Student: The target is a methyltransferase domain-containing protein from Agaricomycotina.

Its sequence is: MLTEQTERDVDQKPDSSGWSASQYNHTASFVYSASYTAPVLAALNAQPGERIIDFGCGTGELTLQIKDIVGAEGFVVGVDASESMITGAKANGLEAAFVSDIQNLQTPVSLFENNTFDAVFSNAALHWCKRDPKGVLEGVKRVLKEGGRFVCEMGGYMNCVGPRMALNHAVKRRGYASETLDPWYFPSIHDYENLLQSSGFHVDHISLHPRLTPLSAGGLHGWLHLFARNSFLKIFNDKEAEEIINEVVQMCEVDCKDGRGEWSMMYVRLRFSATLK

The starting 92-residue minibinder is: MSDEEKKEELKKKIREVAEEIVEILIEMQKGKPTEELKKQLKKDAIAVFSLAVALTKYMPEEELQKFMDEESEKHQKRLEKSKEENKKLKKK

Structure prediction before any mutation:
């Protein structure tokens, strides 16, 4: 899976040479995503021989980077709620991957035993786990060794400020309980630290990282189609969803579009390392 | 070696590996990629990630992002130029 930034490449038809422009662009953008993932990978500090599980692995690109670090003497597993993501992860070479909702993790006894992992890693996934953030931590505890570490980056407090507020407003004025539609869990340091501590973790480091984020082609409209259309706006038909998206874009123009016509938004990432007591 | 010298050495290594990646991608535009090219591309991608992680010790996150964005832009321009040249050759 790519970083939390929107995909910058547009899928295009293959060249007559037999290698598609989409494949070229995807590979290039993945390599340069390293600047966004390097801090959480540095915090993970994966070592040769370690056993690591990636919560919300997507198609496994970052998981495979961790696999190469731990090497043949180590073991890396990916888990994602999406069957299509896991199919893609296996096609990419991540053999140990399984489908499960990490909010109620179903551990496959055929792949690993509980309490054998040195680390749980997660990137750009936990902010989707609004239904049961505590359940995610129960799953983490089930797979970690005593003294194992949990290292994560996710959307945090004030992430997507502006567009998120505008989405809530637009659906609320249409008569919906926006809190039931809003799929995102963006906790503060205080709230998540308390959750970690009450779940049996020692918090080694936890911080918020604001990051002014340029948006790819299509601007905020494209971003909303990529991240909100099939989540926040899932219940709306295409016409209604487009009306809401255009309303949100118009509301956010004053704060998110500069004089050159370029769109940006404020990401705020929560990053932490914690050790299971 | 000083922290500034180590930082500049790591930046240089990233530029070198990134240049190799661009050369591989340009070669792949010309025809079917061999398994050796795919293997080398994967190895180089891992190297960029490892070097970026190492750089986090020597520069703020924002500086790292700026550096990598600049490298990405240079390489995107080269890939697009090569793609247009390949289209011209096919039209002849």
């Amino acid at each position: 899976m790519l970083t939390e930034q929107t995909e910058r490449d547009v899928d295009q038809k293959p060249d007559s040479s037999g290698w598609s422009a989409s494949q070229y662009n995807h590979t290039a953008s993945f390599v340069y995503s390293a600047s966004y993932t390097a801090p959480v990978l540095a915090a993970l500090n994966a070592q040769p021989g370690e056993r690591i599980i990636d919560f919300g692995c997507g198609t496994g690109e970052l998981t495979l980077q961790i696999k190469d670090i731990v090497g043949a003497e180590g073991f890396v597993v990916g888990v994602d709620a999406s069957e299509s993501m896991i199919t893609g992860a296996k096609a990419n070479g991540l053999e140990a991957a399984f489908v499960s909702d990490i909010q109620n993790l179903q551990t496959p006894v055929s792949l690993f035993e509980n309490n054998t992992f040195d680390a749980v890693f997660s990137n750009a996934a936990l902010h989707w786990c609004k239904r049961d953030p505590k359940g995610v931590l129960e799953g983490v505890k089930r797979v970690l060794k005593e003294g194992g570490r949990f290292v994560c980056e996710m959307g945090g407090y004030m992430n997507c400020v502006g567009p998120r507020m505008a989405l809530n407003h637009a659906v609320k004025r249409r008569g919906y309980a926006s809190e039931t539609l809003d799929p995102w869990y963006f906790p503060s340091i205080h709230d998540y630290e308390n959750l970690l501590q009450s779940s049996g973790f020692h918090v080694d480091h936890i911080s918020l990282h604001p990051r002014l984020t340029p948006l790819s082609a299509g601007g905020l409209h494209g971003w909303l189609h990529l991240f909100a259309r099939n989540s926040f706006l899932k219940i709306f038909n295409d016409k209604e969803a487009e009306e809401i998206i255009n309303e949100v874009v118009q509301m956010c123009e004053v704060d998110c579009k500069d004089g050159r016509g370029e769109w940006s938004m404020m990401y705020v990432r929560l990053r932490f390392s914690a050790t299971l007591k | 070696m000083s922290d500034e010298e180590k930082k500049e050495e790591l930046k240089k290594k990233i530029r070198e590996v990134a240049e190799e990646i661009v050369e591989i991608l340009i070669e792949m535009q010309k025809g079917k990629p061999t398994e050796e090219l795919k293997k080398q591309l994967k190895k180089d991608a891992i190297a960029v990630f490892s070097l970026a992680v190492a750089l986090t010790k020597y520069m703020p996150e924002e500086e790292l992002q700026k550096f990598m964005d600049e490298e990405s832009e240079k390489h995107q321009k080269r890939l697009e130029k090569s793609k247009e040249e390949n289209k011209k050759l096919k039209k002849k």

Where do they meet?

Tutor: At a mostly helical site that includes target Phe30, Val31, Tyr32 and Ala38, with Arg271 on a strand. All structures and binding outcomes here are computational estimates, and none has been measured. Each binder mutant is compared with the reference, the best design so far.

Student: What about Gln29 to Glu with Val53 to Phe?

Tutor: Gln29 has no stable contact; Val53, in binder helix 2, touches target Ala38, Leu41 and Ala42. The mutant ranks far lower and has no reliable pose. The ring may be too bulky for that patch.

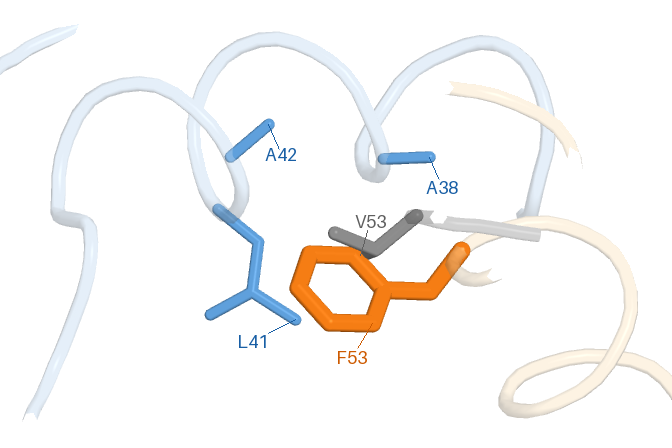
Binder Val53 to Phe beside target Ala38, Leu41 and Ala42, with the old side chain gray, the new orange and the target blue. Dashes in these pictures mark polar contacts in a single prediction; the text goes by what most predictions agree on, which may be fewer bonds.

Student: And Gln65 to Leu with Ser72 to Tyr?

Tutor: In binder helix 3, Gln65 meets target Ser35, Tyr36 and Arg211, and Ser72 meets target Tyr32. Predicted binding is much weaker. No convincing complex forms, perhaps through lost polarity or added bulk.

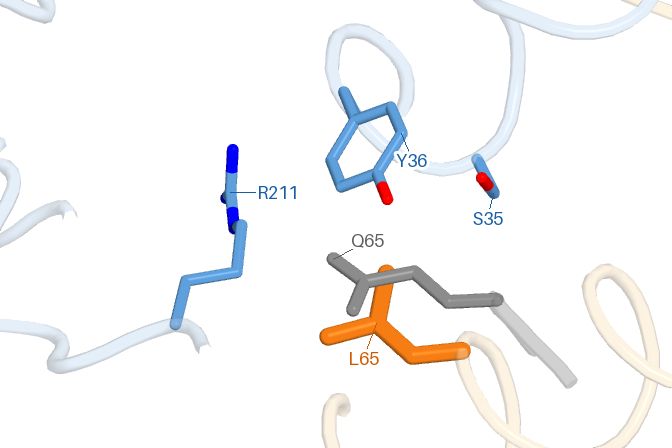
Binder Gln65 to Leu near target Ser35, Tyr36 and Arg211.

Student: Ala18 to Ser with Phe49 to Trp?

Tutor: Ala18, in helix 1, grazes target Tyr32; Phe49, in helix 2, rests against target Phe30, Val31, Ala34, Leu62 and Gln65. The modelled interface deteriorates. Trp49 hydrogen-bonds to target Phe30's backbone but leaves Val31, and binder His75 loses its hydrogen bond to target Tyr32. The larger ring may fit awkwardly.

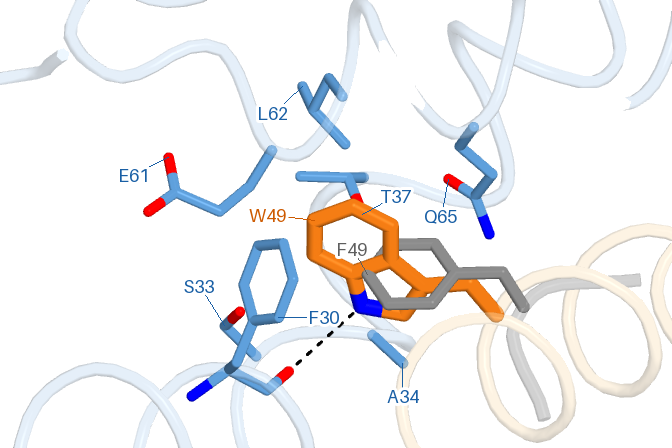
Binder Phe49 to Trp among target Phe30, Ala34, Leu62 and Gln65.

Student: Ile21 to Glu with Ala52 to Lys?

Tutor: Ile21, in helix 1, contacts target Val31; Ala52, in helix 2, skims target Ala34 and Ala38. This mutant is predicted to bind far worse and cannot be placed reliably. Charges probably suit these nonpolar surfaces poorly.

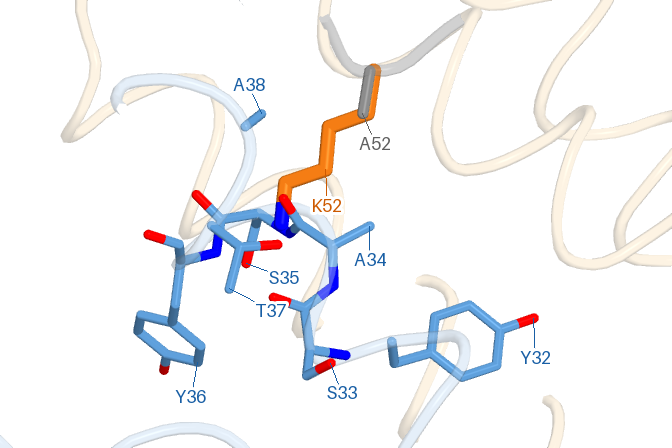
Binder Ala52 to Lys, laid onto the reference pose, near target Ala34 and Ala38.

Student: How about Leu25 to Phe with Val53 to Leu?

Tutor: Leu25, in helix 1, brushes target Tyr24 and Ala28; Val53 occupies its nonpolar patch. The ranking is about unchanged, so the reference stays. Phe25 lies against target Tyr24, Thr27 and Ala28, while Leu53 loses target Ala38, so gains and losses may cancel.

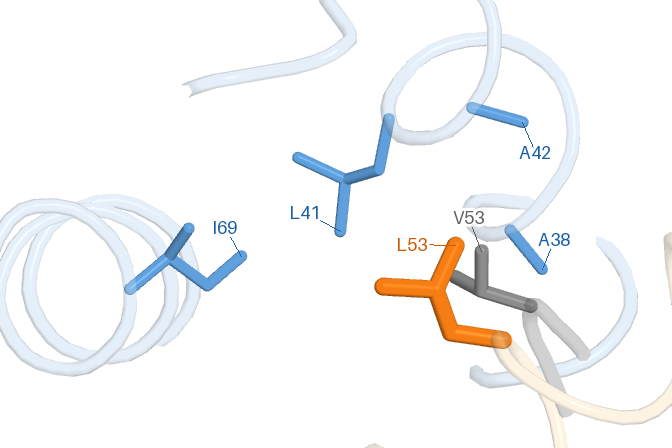
Binder Val53 to Leu beside target Ala38, Leu41 and Ala42.

Student: Gly31 to Gln with Ser72 to Thr?

Tutor: Gly31, in a loop, has no lasting contact; Ser72 touches target Tyr32. The pair underperforms in silico. Thr72 keeps that contact, but the pose shifts, and binder Val48 and Phe49 leave target Val31. Either replacement could be responsible.

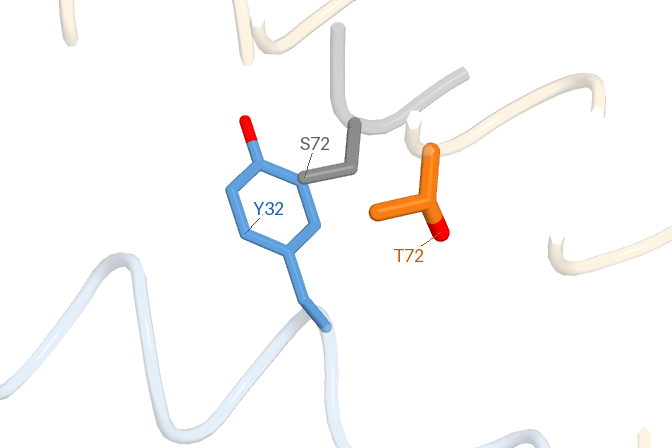
Binder Ser72 to Thr beside target Tyr32.

Student: Ala52 to Leu with Lys90 to Tyr?

Tutor: Ala52 lightly touches target Ala34 and Ala38; Lys90, in helix 3, has no steady partner. The mutant ranks lower, with an uncertain pose. Position 52 may lack room for leucine, as for lysine.

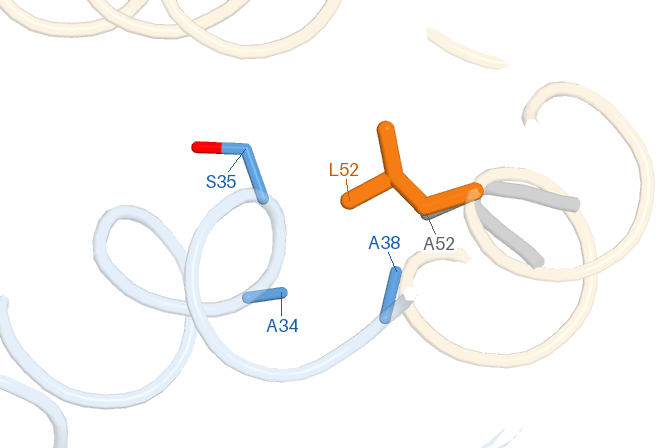
Binder Ala52 to Leu near target Ala34, Ser35 and Ala38.

Student: What of Val53 to Met with Glu71 to His?

Tutor: Val53 contacts target Ala38, Leu41 and Ala42; Glu71, in helix 3, grazes target Tyr32. Predicted binding is weaker. Met53 loses Ala42, and His71 has no stable contact. The longer methionine may fit less snugly.

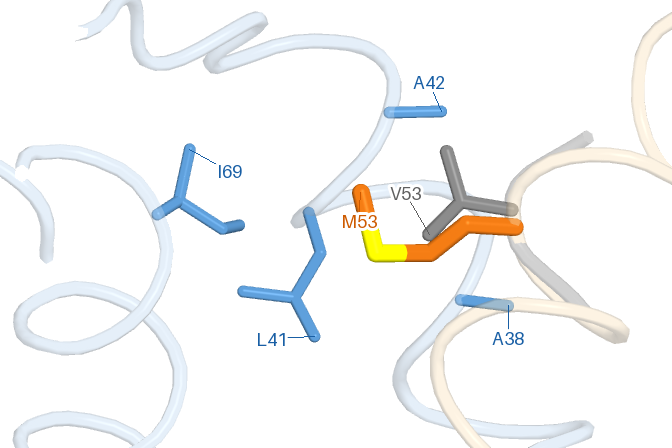
Binder Val53 to Met beside target Ala38, Leu41 and Ala42.

Student: Glu61 to Arg with Lys83 to Ile?

Tutor: Both lie in helix 3. Glu61 touches target Pro39 and forms a salt bridge with target Arg271; Lys83 lacks a regular partner. The mutant ranks much lower, without a dependable pose. Charge reversal plausibly turns attraction into repulsion.

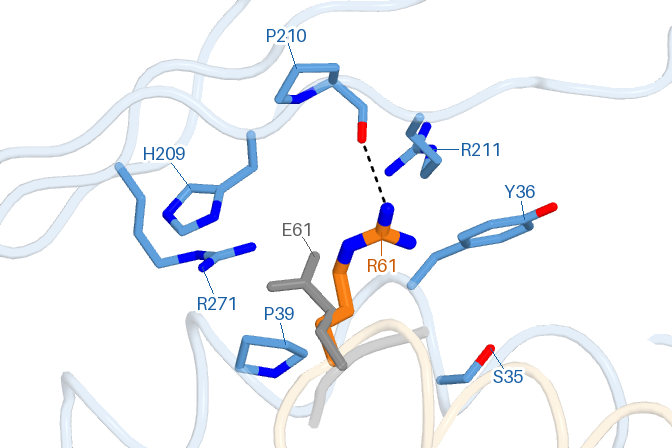
Binder Glu61 to Arg near target Pro39, Arg211 and Arg271.

Student: Gln29 to His with Leu64 to Gln?

Tutor: Gln29, in helix 1, makes no persistent contact; binder Leu64, in helix 3, leans on target Ser35. This one is predicted to bind worse. Its placement is uncertain, so contacts cannot explain why.

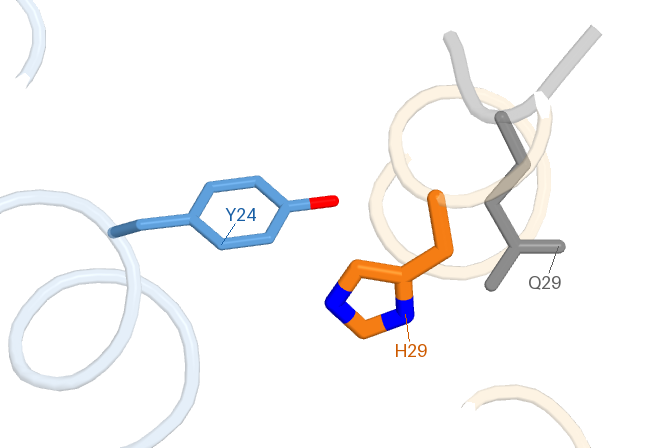
Binder Gln29 to His near target Tyr24.

Student: Ala45 to Met with Phe49 to Gly?

Tutor: Ala45, in helix 2, brushes target Val31 and Gln65; Phe49, a turn away, fills the space around target Phe30, Ala34 and Gln65. The modelled interface improves greatly, and this becomes the reference. Met45 reaches target Thr27 and Phe30, while Gly49 only skims the surface. Binder Ala52 settles against target Ala34, although binder Ile21 and His75 lose contacts. Removing the ring may let the helix sit closer, consistent with the tryptophan result, but neither replacement is tested alone.

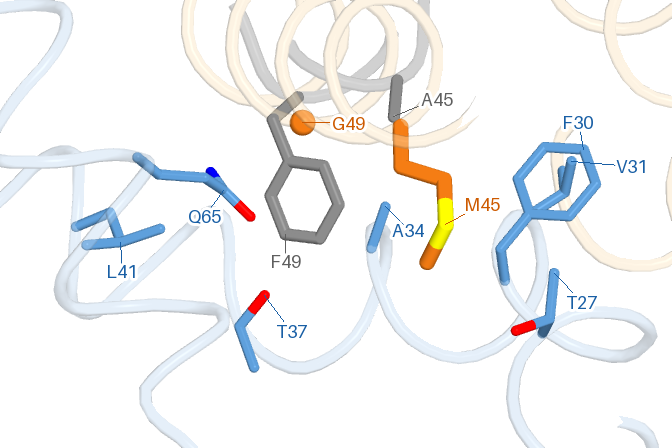
Binder Phe49 to Gly and Ala45 to Met near target Thr27, Phe30, Ala34 and Gln65.

Student: Glu61 to Arg with Gln65 to Met?

Tutor: Binder Glu61 still pairs with target Arg271, and binder Gln65 touches target Tyr36. Predicted binding is far weaker, and no trustworthy pose emerges. Repulsion is again plausible, though methionine may contribute.

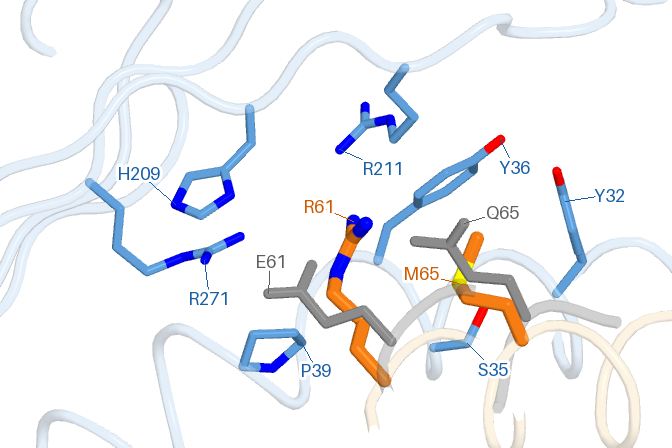
Binder Glu61 to Arg and Gln65 to Met near target Tyr36, Pro39 and Arg271.

Student: And Met28 to Leu with Glu61 to Asp?

Tutor: Met28, in helix 1, rests on target Trp19; Glu61 meets target Pro39 and Arg271. The mutant underperforms in silico. Asp61 keeps those contacts, salt bridge included, whereas Leu28 merely grazes target Tyr24. Losing methionine's reach to Trp19 may be the cost.

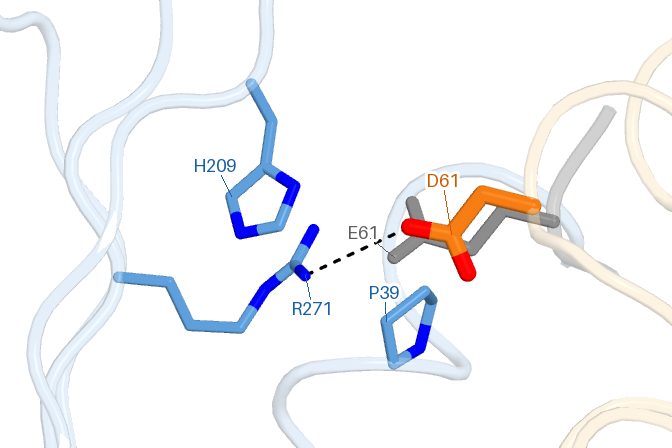
Binder Glu61 to Asp near target Pro39, His209 and Arg271.

Student: Pro33 to Val with Asp69 to Ser?

Tutor: Pro33, in the loop, touches target Trp19; Asp69, in helix 3, touches target Tyr32. This mutant ranks higher and becomes the reference. Both contacts persist, and Val33 adds target Ser17. A freer loop or one less charge might help.

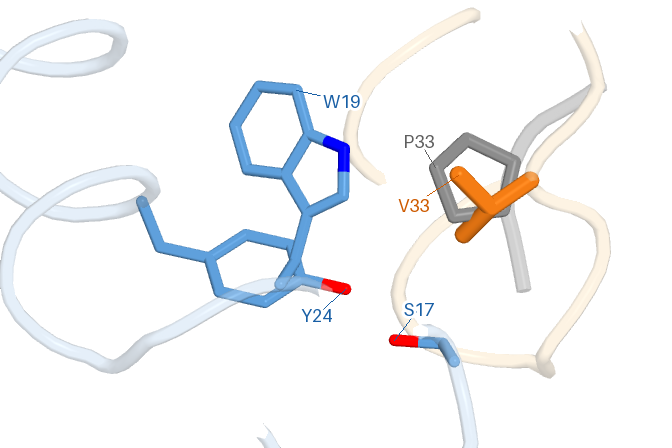
Binder Pro33 to Val near target Ser17, Trp19 and Tyr24.

Student: Gly31 to Ser with Leu64 to Tyr?

Tutor: Gly31 has no steady partner; binder Leu64 contacts target Ser35. The modelled interface deteriorates sharply. Tyr64 hydrogen-bonds to target Ala34's backbone and reaches target Ala38 and Pro39, but binder Val33, Val48 and Ala52 lose contacts. The ring may wedge the surfaces apart.

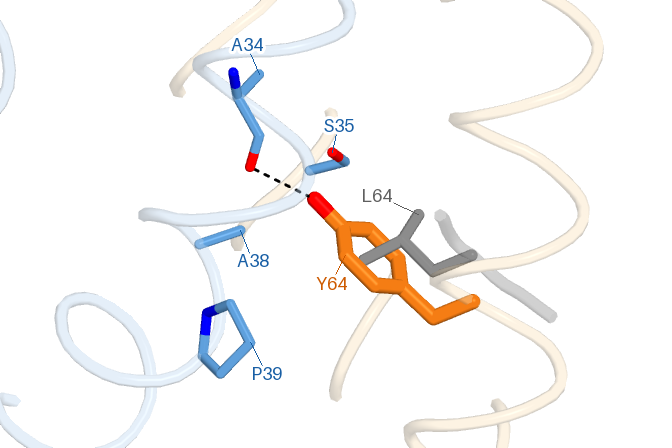
Binder Leu64 to Tyr beside target Ala34, Ser35, Ala38 and Pro39.

Student: Met45 to Phe with Val53 to Met?

Tutor: Met45 lies against target Thr27 and Phe30, and Val53 against target Ala38, Leu41 and Ala42. Predicted binding is weaker. Phe45 keeps the same partners, while Met53 trades target Ala38 for Ile69. Hydrogen bonds from binder Lys42 to target Asn92's backbone and from binder Gly49's backbone to target Gln65 disappear, suggesting that extra bulk lifts helix 2.

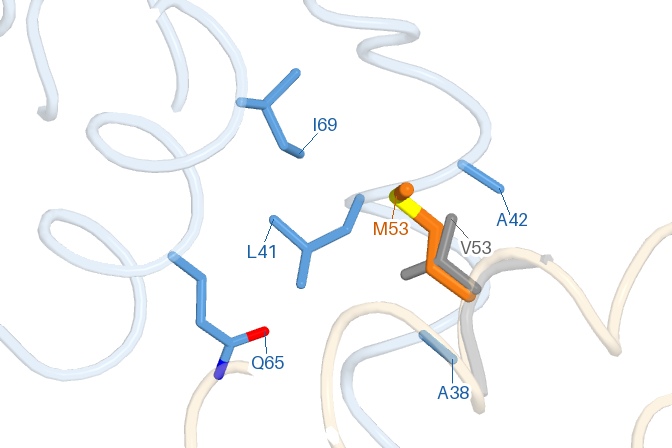
Binder Val53 to Met near target Ala38, Leu41, Ala42 and Ile69.

Student: Which design is best overall?

Tutor: The one carrying Ala45 to Met, Phe49 to Gly, Pro33 to Val and Asp69 to Ser, which is predicted to bind far better than the start.

Its sequence is: MSDEEKKEELKKKIREVAEEIVEILIEMQKGKVTEELKKQLKKDMIAVGSLAVALTKYMPEEELQKFMSEESEKHQKRLEKSKEENKKLKKK

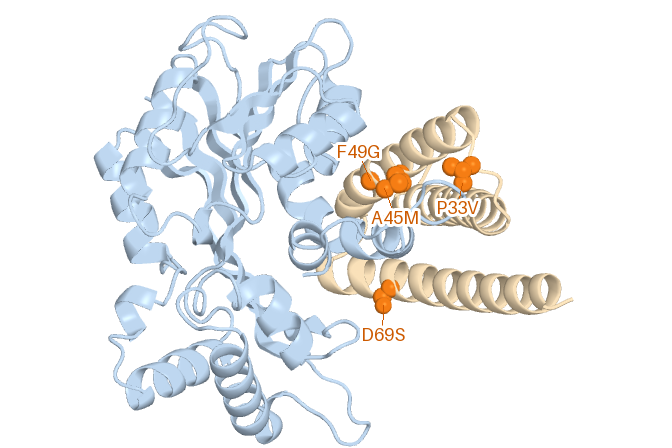
The final complex, with the target pale blue, the binder pale orange and side chains that differ from the start as orange spheres.

Student: So what does this target want?

Tutor: The predictions favor a close-fitting, largely nonpolar binder helix 2: flexible Met45 on target Thr27 and Phe30, Val48 on target Val31, tiny residues at 49 and 52, and compact Val53 on target Ala38, Leu41 and Ala42. They also favor hydrophobic binder Met28 and Val33 around target Trp19, and an acid at 61 facing target Arg271. Binder Leu64, Gln65, Ser69 and Ser72 cover target Tyr32, Ser35 and Tyr36.

Since replacements come in pairs, single-position lessons remain inferences. The predictions disfavor a positive charge at 61, charges against nonpolar patches, long side chains at 52 and aromatic rings at 49, 53 or 64, even when a ring brings a new hydrogen bond.